# Side-chain changes in a nanobody against a nucleotidyltransferase domain

The target is a polymerase beta nucleotidyltransferase domain-containing protein.

Target sequence: MCFPRTSWPCGRRCRSSECTEMRRGELYRLARQVAEVLKDDYHVKRVFLIGSVAKGRIHDGSDIDIVVEGLAPELYIRALAQIYDILPPGVELNLIPFEDAFESLREKTLREGIVLYGGTPGRN

Starting nanobody, numbered sequentially along the chain: QLQLVESGGGLVQAGGSLRLSCTASGSVYLMGWFRQGPGKEREFVAYIYVYDGVTYYADSVKGRFTISRDNAKNTLYLQMNSLKSEDTAVYYCAAVESIERSKLVWGKGTRVTVSS

The predicted pose of the binder on its target:
């Protein structure tokens, strides 16, 4: 990891498949850290990872796409602000309330999403 | 890209009032205010969902601050009454464009100083 007073990613684009896999691993770890915040501070029911990080098809502009079930509407902007405080500069995240998503996205989330929190015990 | 421009900050005496404004350059799903006082962490103040107008406030400002929105002007307001020295901060407008593009967008901030 490069940290010469620049934001993460350190101003460089991935130029190899090894770099791309390391970057996906880093985005996945950030997604799990975000899920812990949502669990611990906001007492949500479930957290899903969807999109390119979940599928392993990332590129330099890939966002972390989180679908959250059970986040109280009065807490949404606070949760989002707290999440962005822990993300490295240049990393973008979408926090999508499950209850407000179109039915097609809800169905896709349940079918294809990686459960980061609130899954069946023993399914890791 | 969505941009937010705040205005209305200034110096005001304790017990006084001030109104902040924030104009958005495009569509928004929600808008709100955060603030950061000297040597303190940024904290939530209030926000509003654009579709239904439902508002939420931090406990520290309930009864003194009112958040509202002029939909025709795409402008968010924060009416601050009964100001205290503890309200001294840079106030930041924040917004989310849509559920699917829920990146939190920040204004540059407007400074409020409450003198005793």
């Amino acid at each position: 990891m490069c940290f010469p007073r620049t934001s993460w990613p350190c101003g460089r684009r991935c130029r190899s498949s090894e770099c791309t896999e390391m970057r996906r691993g880093e985005l996945y770890r950030l997604a799990r850290q975000v899920a812990e915040v949502l669990k611990d501070d906001y007492h949500v029911k479930r957290v899903f990872l969807i999109g390119s990080v979940a599928k392993g098809r990332i590129h330099d502009g890939s966002d972390i796409d989180i679908v959250v079930e059970g986040l109280a509407p009065e807490l949404y902007i606070r949760a989002l602000a707290q999440i962005y405080d822990i993300l490295p500069p240049g990393v973008e995240l979408n926090l999508i309330p499950f209850e407000d998503a179109f039915e097609s996205l809800r169905e896709k989330t349940l079918r294809e999403g990686i459960v980061l929190y609130g899954g069946t015990p023993g399914r890791n | 890209q969505l941009q937010l421009v705040e205005s209305g900050g200034g110096l005001v005496q304790a017990g006084g009032s001030l109104r902040l404004s924030c104009t958005a350059s495009g569509s928004v799903y929600l808008m709100g205010w955060f603030r950061q006082g000297p040597g303190k962490e940024r904290e939530f103040v209030a926000y509003i969902y654009v579709y239904d107008g439902v508002t939420y406030y931090a406990d520290s400002v309930k009864g003194r601050f009112t958040i509202s929105r002029d939909n025709a002007k795409n402008t968010l307001y924060l009416q601050m009454n009964s100001l205290k020295s503890e309200d001294t901060a840079v106030y930041y407008c924040a917004a989310v464009e849509s559920i699917e593009r829920s990146k939190l967008v920040w204004g540059k901030g407007t400074r409020v100083t409450v003198s005793s």

Every structure and binding outcome here is a prediction from a modelled interface, and none has been measured.

## Y29P and K103A

What happens when the binder takes Y29P in its first binding loop, CDR1, and K103A in its third, CDR3?

The mutant scores far below the starting design and is dropped. Binder Tyr29 hydrogen-bonds to target Asp100, whereas proline makes no lasting contact. Binder Lys103 lies against target Tyr84 and forms a salt bridge with target Glu92, while the short, uncharged alanine only grazes target Tyr84 and Leu93. Nearby, binder Ser102 trades its backbone hydrogen bond with target Asn94 for a bond to target Tyr76. Losing these polar interactions plausibly matters, but neither change can be blamed alone.

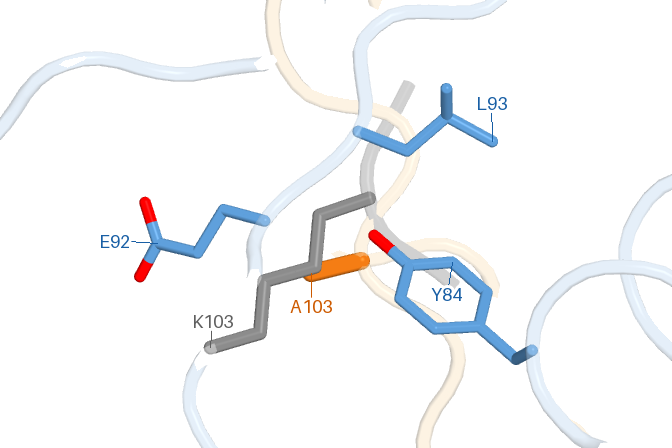
K103A is shown with target Tyr84, Glu92 and Leu93, with the old side chain gray, the new one orange and the target's residues blue. Throughout, dashed lines are the polar contacts of just the one model drawn; the text counts only contacts that most of the models share.

## Y56R and R101S

How does the binder fare with Y56R, just past CDR2, and R101S in CDR3?

The pair brings a large predicted loss, so the starting design stays. Binder Tyr56 rests on target Pro73 and Glu74, while binder Arg101 only brushes target Asn94. The mutant cannot be placed reliably on the target, leaving its contacts unknown. The tyrosine has more to lose, although this pair does not isolate it.

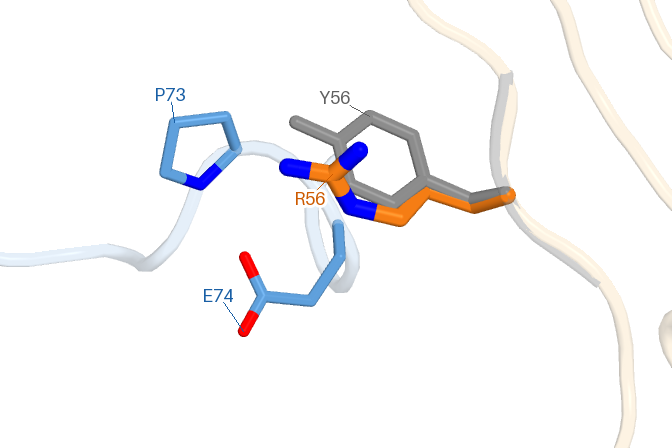
Y56R is shown beside target Pro73 and Glu74, with the mutant laid onto the earlier design's pose.

## I99Y

What does the CDR3 change I99Y do to the starting design?

The ranking is about the same, and the change is not kept. Binder Ile99 sits against target Ile96, Pro97 and Asp100. Tyrosine keeps those neighbours, reaches target Ala101 and hydrogen-bonds to the target backbone at Asp100 and Phe102. The added contacts bring no clear benefit, perhaps because accommodating a larger, more polar side chain has a cost.

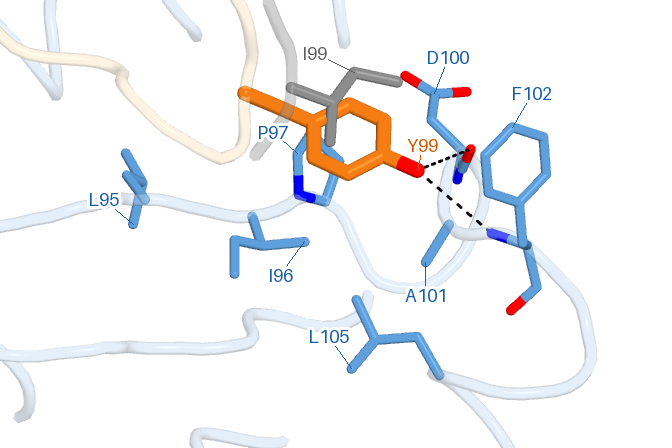
I99Y is shown among target residues including Ile96, Pro97, Asp100, Ala101 and Phe102.

## E100Y and K103R

Where does a mutant carrying E100Y and K103R, both in CDR3, rank?

It ranks higher and becomes the best design so far, so both changes carry forward. Binder Glu100 hardly meets target Asn94, but tyrosine settles against target Ile96, Phe102 and Leu105 and hydrogen-bonds to the backbone of that phenylalanine. An aromatic ring suits this nonpolar patch better than a carboxylate would. Binder Arg103 preserves lysine's contact with target Tyr84 and its salt bridge to target Glu92. The new contacts suggest that the tyrosine helps, but the predicted gain belongs to the pair.

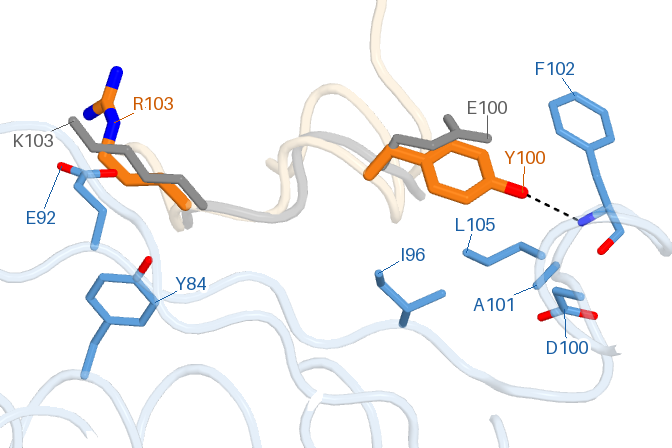
E100Y and K103R are shown with target residues including Tyr84, Glu92, Ile96, Phe102 and Leu105.

## I99Y beside Tyr100

With tyrosine now at binder position 100, what is the effect of I99Y?

The modelled interaction gets weaker, and isoleucine stays. Binder Tyr99 still covers target Ile96 and Pro97, swaps target Asp100 for Ala101, and bonds to the backbone of target Phe102. Meanwhile, binder Tyr100 loses its own bond to that backbone and its packing against target Ile96 and Phe102. The adjacent rings appear to compete for one patch.

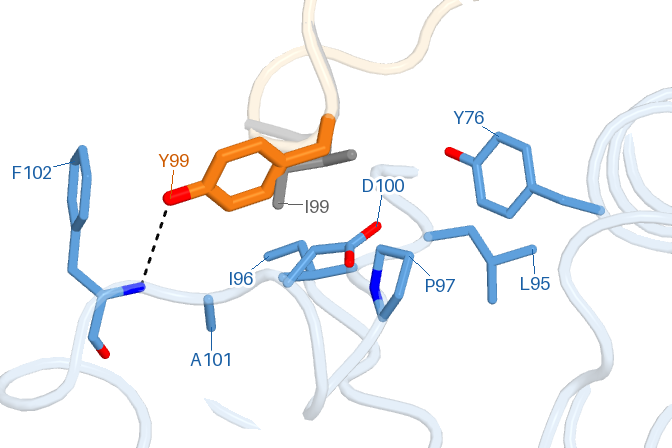
I99Y is shown near target Ile96, Pro97, Asp100, Ala101 and Phe102.

## V54A

How does V54A, in the binder's CDR2, compare with the best design so far?

It scores about level and is not adopted. Neither valine nor alanine keeps a contact with the target, so trimming this side chain probably leaves the interface undisturbed.

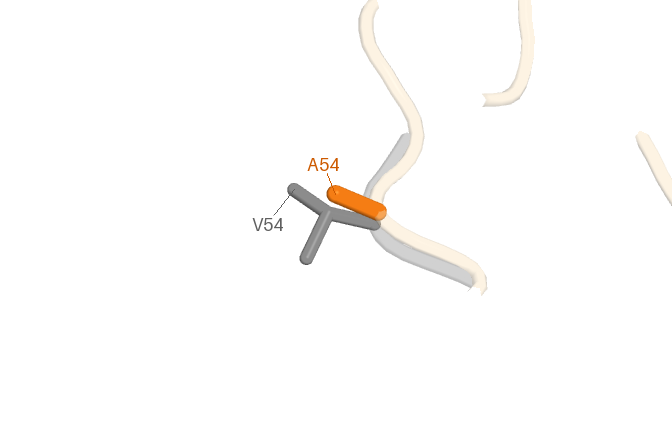
V54A is shown with no target residue close enough to be drawn.

## R101S

What comes of making R101S alone in the binder?

Predicted binding is essentially unchanged, and arginine is retained. Either side chain only skims target Asn94, so the positive charge seems to contribute little. This points toward Y56R as the trouble in the earlier pair, although that pair was tested on the starting design.

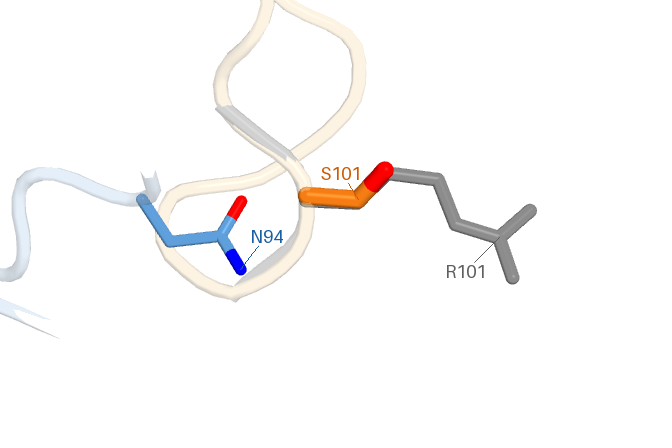
R101S is shown next to target Asn94.

## M31E and I99Y

How does the binder respond to M31E, at the end of CDR1, together with I99Y?

The mutant ranks far lower and is set aside. Binder Tyr99 touches target Ile96 and Ala101 but lacks isoleucine's contacts with target Pro97 and Asp100, and binder Tyr100 again loses target Ile96 and Phe102. Binder position 31 has no stable target contact before or after. Glutamate might unsettle the nanobody's own packing there, but the contacts cannot show that.

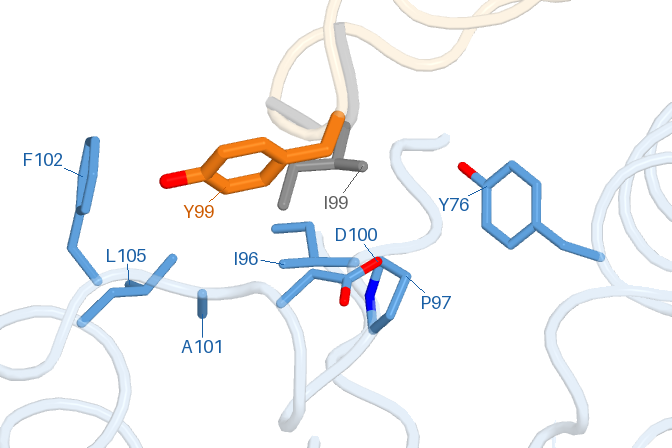
I99Y is shown with target residues including Ile96, Pro97, Asp100 and Ala101.

## D52T and I99Y

What if I99Y is paired with the CDR2 change D52T?

This combination is predicted to diminish binding sharply and is discarded. Neither aspartate nor threonine at binder position 52 engages the target steadily. Of isoleucine's partners, binder Tyr99 keeps only target Ile96. Binder Tyr100 loses that same residue and its bond to target Phe102, and binder Tyr47 loses its bond to the backbone of target Tyr76. Crowding in CDR3 is again plausible, with the share due to D52T unknown.

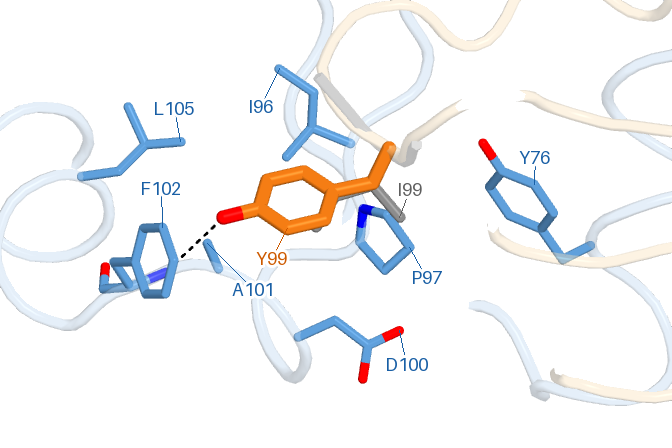
I99Y is shown amid target residues including Tyr76, Ile96, Pro97 and Phe102.

## Y49N

Where does Y49N, in the binder's CDR2, leave the ranking?

It stays about the same, and the change is not carried forward. Binder Tyr49 leans on target Pro73 and hydrogen-bonds to its backbone, whereas the shorter asparagine makes no persistent contact. Binder Leu30 also loses target Ile77, binder Tyr47 its bond to target Tyr76, and binder Arg103 its packing against target Tyr84. The contacts do not explain why these losses cost so little.

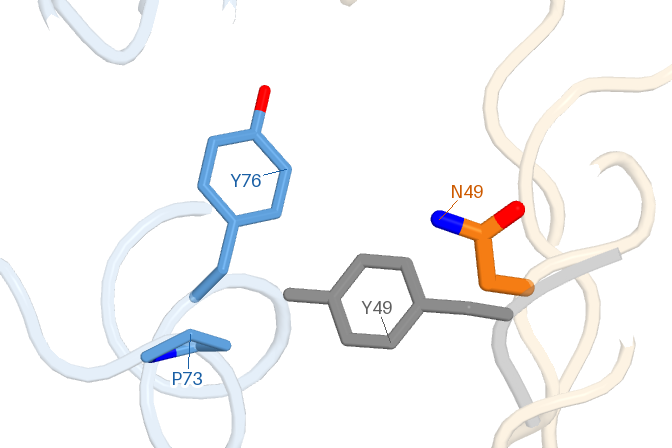
Y49N is shown beside target Pro73 and Tyr76.

## Y47K and Y56R

What follows from Y47K and Y56R, on either side of the binder's CDR2?

The result is a large predicted loss, and neither change is kept. Binder Tyr47 lies across target Glu74 and Ile77 and bonds to the target backbone at Pro73 and Tyr76, while binder Tyr56 covers target Pro73 and Glu74. No dependable bound arrangement emerges for the mutant. Flexible, positive side chains may be poor substitutes for rings against this helix, even with a glutamate nearby.

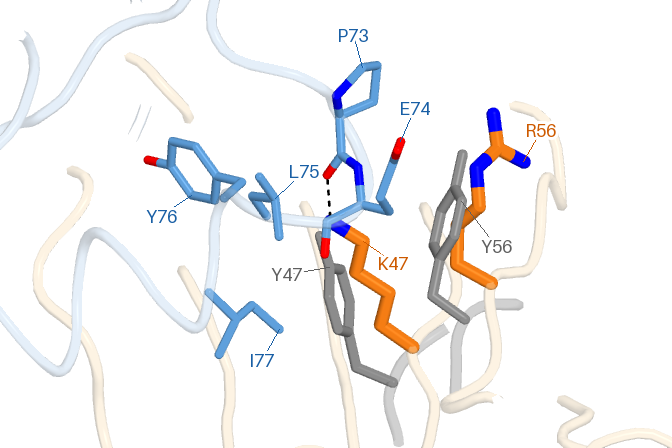
Y47K and Y56R are shown with the target stretch from Pro73 to Ile77.

## G32F

How does G32F, just after the binder's CDR1, score?

It scores far below the best design so far, and glycine remains. Binder Gly32 makes only glancing contact with target Ile77, and the mutant's position on the target is uncertain. A bulky ring may have no room here, either against the target helix or among the binder's own side chains.

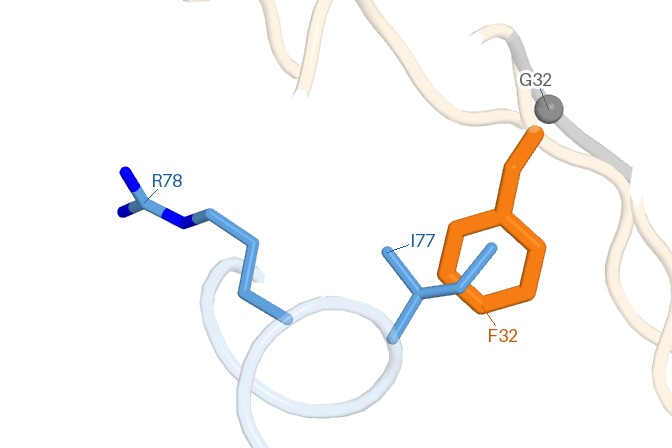
G32F is shown near target Ile77 and Arg78, with the mutant laid onto the earlier design's pose.

## L104W

What does L104W, near the end of the binder's CDR3, do?

The modelled interaction gets much weaker, so leucine stays. Binder Leu104 fits against Ile77, Leu80 and Ala81 on the target helix. Tryptophan keeps these and adds target Tyr84, but binder Phe44 loses target Ile77, and binder Tyr47 gains a bond to the backbone of target Glu74. These shifts suggest that the larger ring disturbs how the helix is seated.

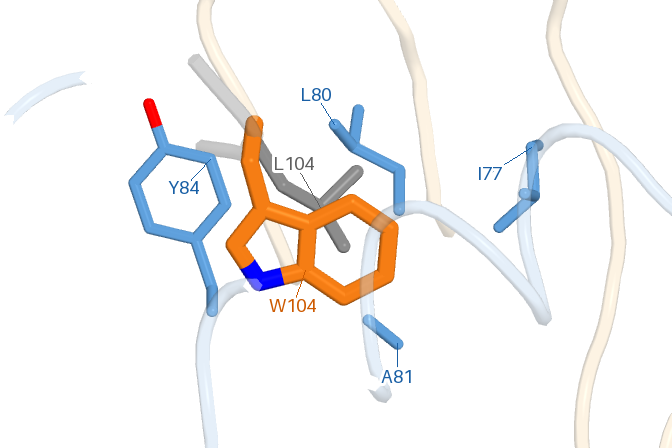
L104W is shown with target Ile77, Leu80, Ala81 and Tyr84.

## Y47F

What is the effect of Y47F, which removes a hydroxyl at the edge of the binder's CDR2?

It is predicted to boost binding, and the mutant becomes the best design so far. Phenylalanine keeps the packing against target Glu74 and Ile77 while giving up tyrosine's hydrogen bonds to the target backbone at Pro73 and Tyr76. Binder Tyr56 also loses target Pro73. Burying a hydroxyl means stripping away its water, and those bonds may not have repaid that cost.

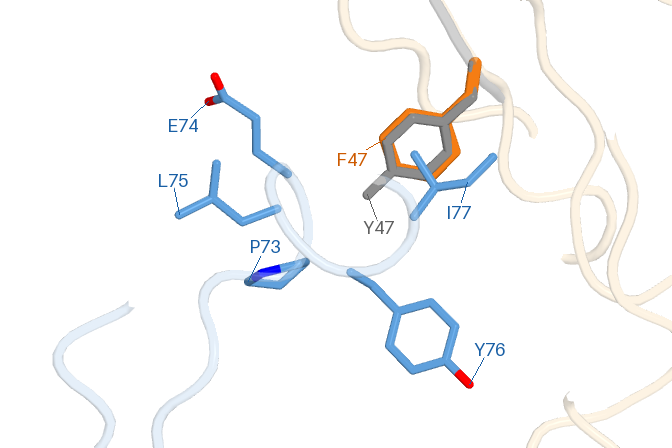
Y47F is shown with target residues including Pro73, Glu74, Tyr76 and Ile77.

## I99Y and R101S

With binder Phe47 in place, how do I99Y and R101S fare together?

The mutant ranks lower and is not kept. Binder Tyr99 retains isoleucine's partners, adds target Ala101 and bonds to the target backbone at Pro97, Asp100 and Ala101. Binder Ser102 gains contacts too, while binder position 101 still just brushes target Asn94. However, binder Tyr100 loses target Leu105 and its bond to target Phe102, and binder Arg103 loses target Tyr84. These losses may outweigh the new bonds.

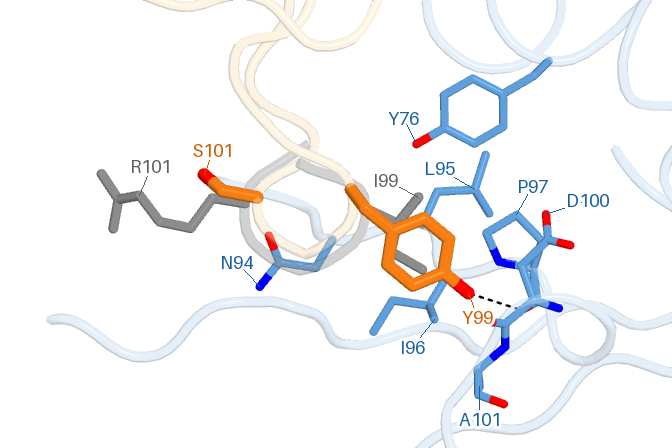
I99Y and R101S are shown with target residues including Asn94, Pro97, Asp100 and Ala101.

## I99Y with Phe47 and Tyr100

How does I99Y alone compare with the best design so far?

It gives a predicted loss, so isoleucine is retained. Binder Tyr99 lies against target Ile96, Pro97 and Ala101, and replaces isoleucine's packing against target Asp100 with a bond to its backbone. Binder Tyr100 loses its hold on target Ile96 and Phe102, including the hydrogen bond. Competition between the rings would explain why I99Y is neutral beside binder Glu100 but unfavorable beside Tyr100.

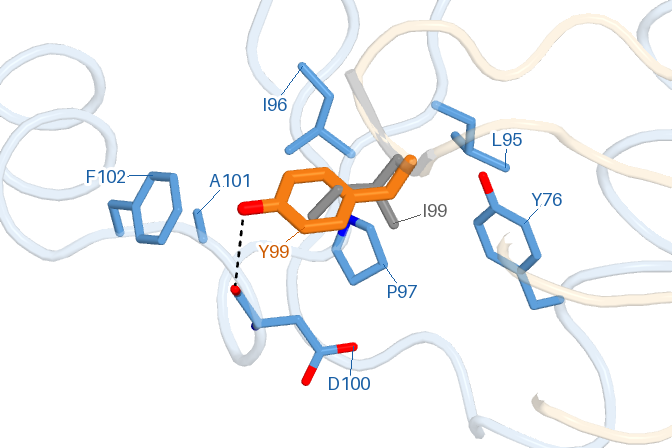
I99Y is shown alongside target Ile96, Pro97, Asp100, Ala101 and Phe102.

## Y56R

What happens when the binder takes Y56R by itself?

The mutant scores far below the best design so far and is rejected. Arginine lies against target Glu74, as tyrosine does, but forms no salt bridge with it. Elsewhere, binder Tyr29 bonds to target Asp100, binder Val96 meets target Tyr76, and binder Arg103 gains a salt bridge to target Asp63. These contacts do not account for the drop. Still, Y56R alone is enough for a large predicted loss, so it probably contributes in both earlier pairs containing it.

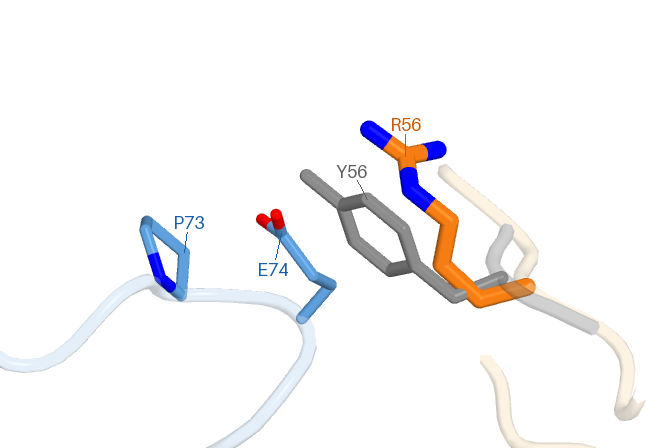
Y56R is shown next to target Pro73 and Glu74.

## Y47F, E100Y and K103R together

The best design overall carries Y47F, E100Y and K103R. It ranks far higher than the start, and its interface is predicted with confidence.

Final sequence: QLQLVESGGGLVQAGGSLRLSCTASGSVYLMGWFRQGPGKEREFVAFIYVYDGVTYYADSVKGRFTISRDNAKNTLYLQMNSLKSEDTAVYYCAAVESIYRSRLVWGKGTRVTVSS

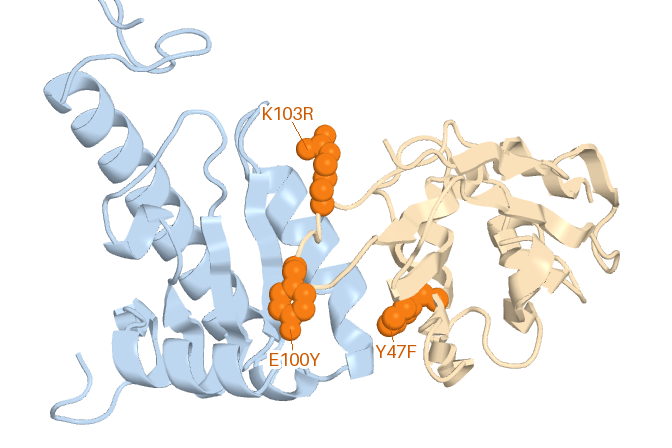
The whole final complex is shown with the target pale blue, the binder pale orange and the side chains that differ from the start as orange spheres.

## What this target wants from a binder

The predictions favor a largely nonpolar surface against the target helix from Pro73 to Ala81. Binder Leu30, Phe34, Phe44, Phe47 and Leu104 gather around target Ile77. At binder position 47, phenylalanine is preferred to tyrosine, and at position 56, tyrosine is strongly preferred to arginine despite the neighbouring target Glu74.

In the binder's CDR3, they favor the compact Ile99 against target Ile96, Pro97 and Asp100, leaving room for binder Tyr100 on target Ile96, Phe102 and Leu105. The small, polar binder Ser102 hydrogen-bonds along the target strand at Asn94 and Leu95. Binder Arg103 and Arg42 supply positive charges for target Glu92 and Asp85, respectively. The predicted benefit of E100Y and K103R is established only for the pair.

Binder positions 49, 54 and 101 tolerate the smaller residues tried. The predictions disfavor bulky rings at binder positions 32 and 104, arginine at 56, a second tyrosine at 99 beside Tyr100, and Y29P combined with K103A. On this target, they tend to favor a side chain that fits with its neighbours over one that adds contacts at their expense.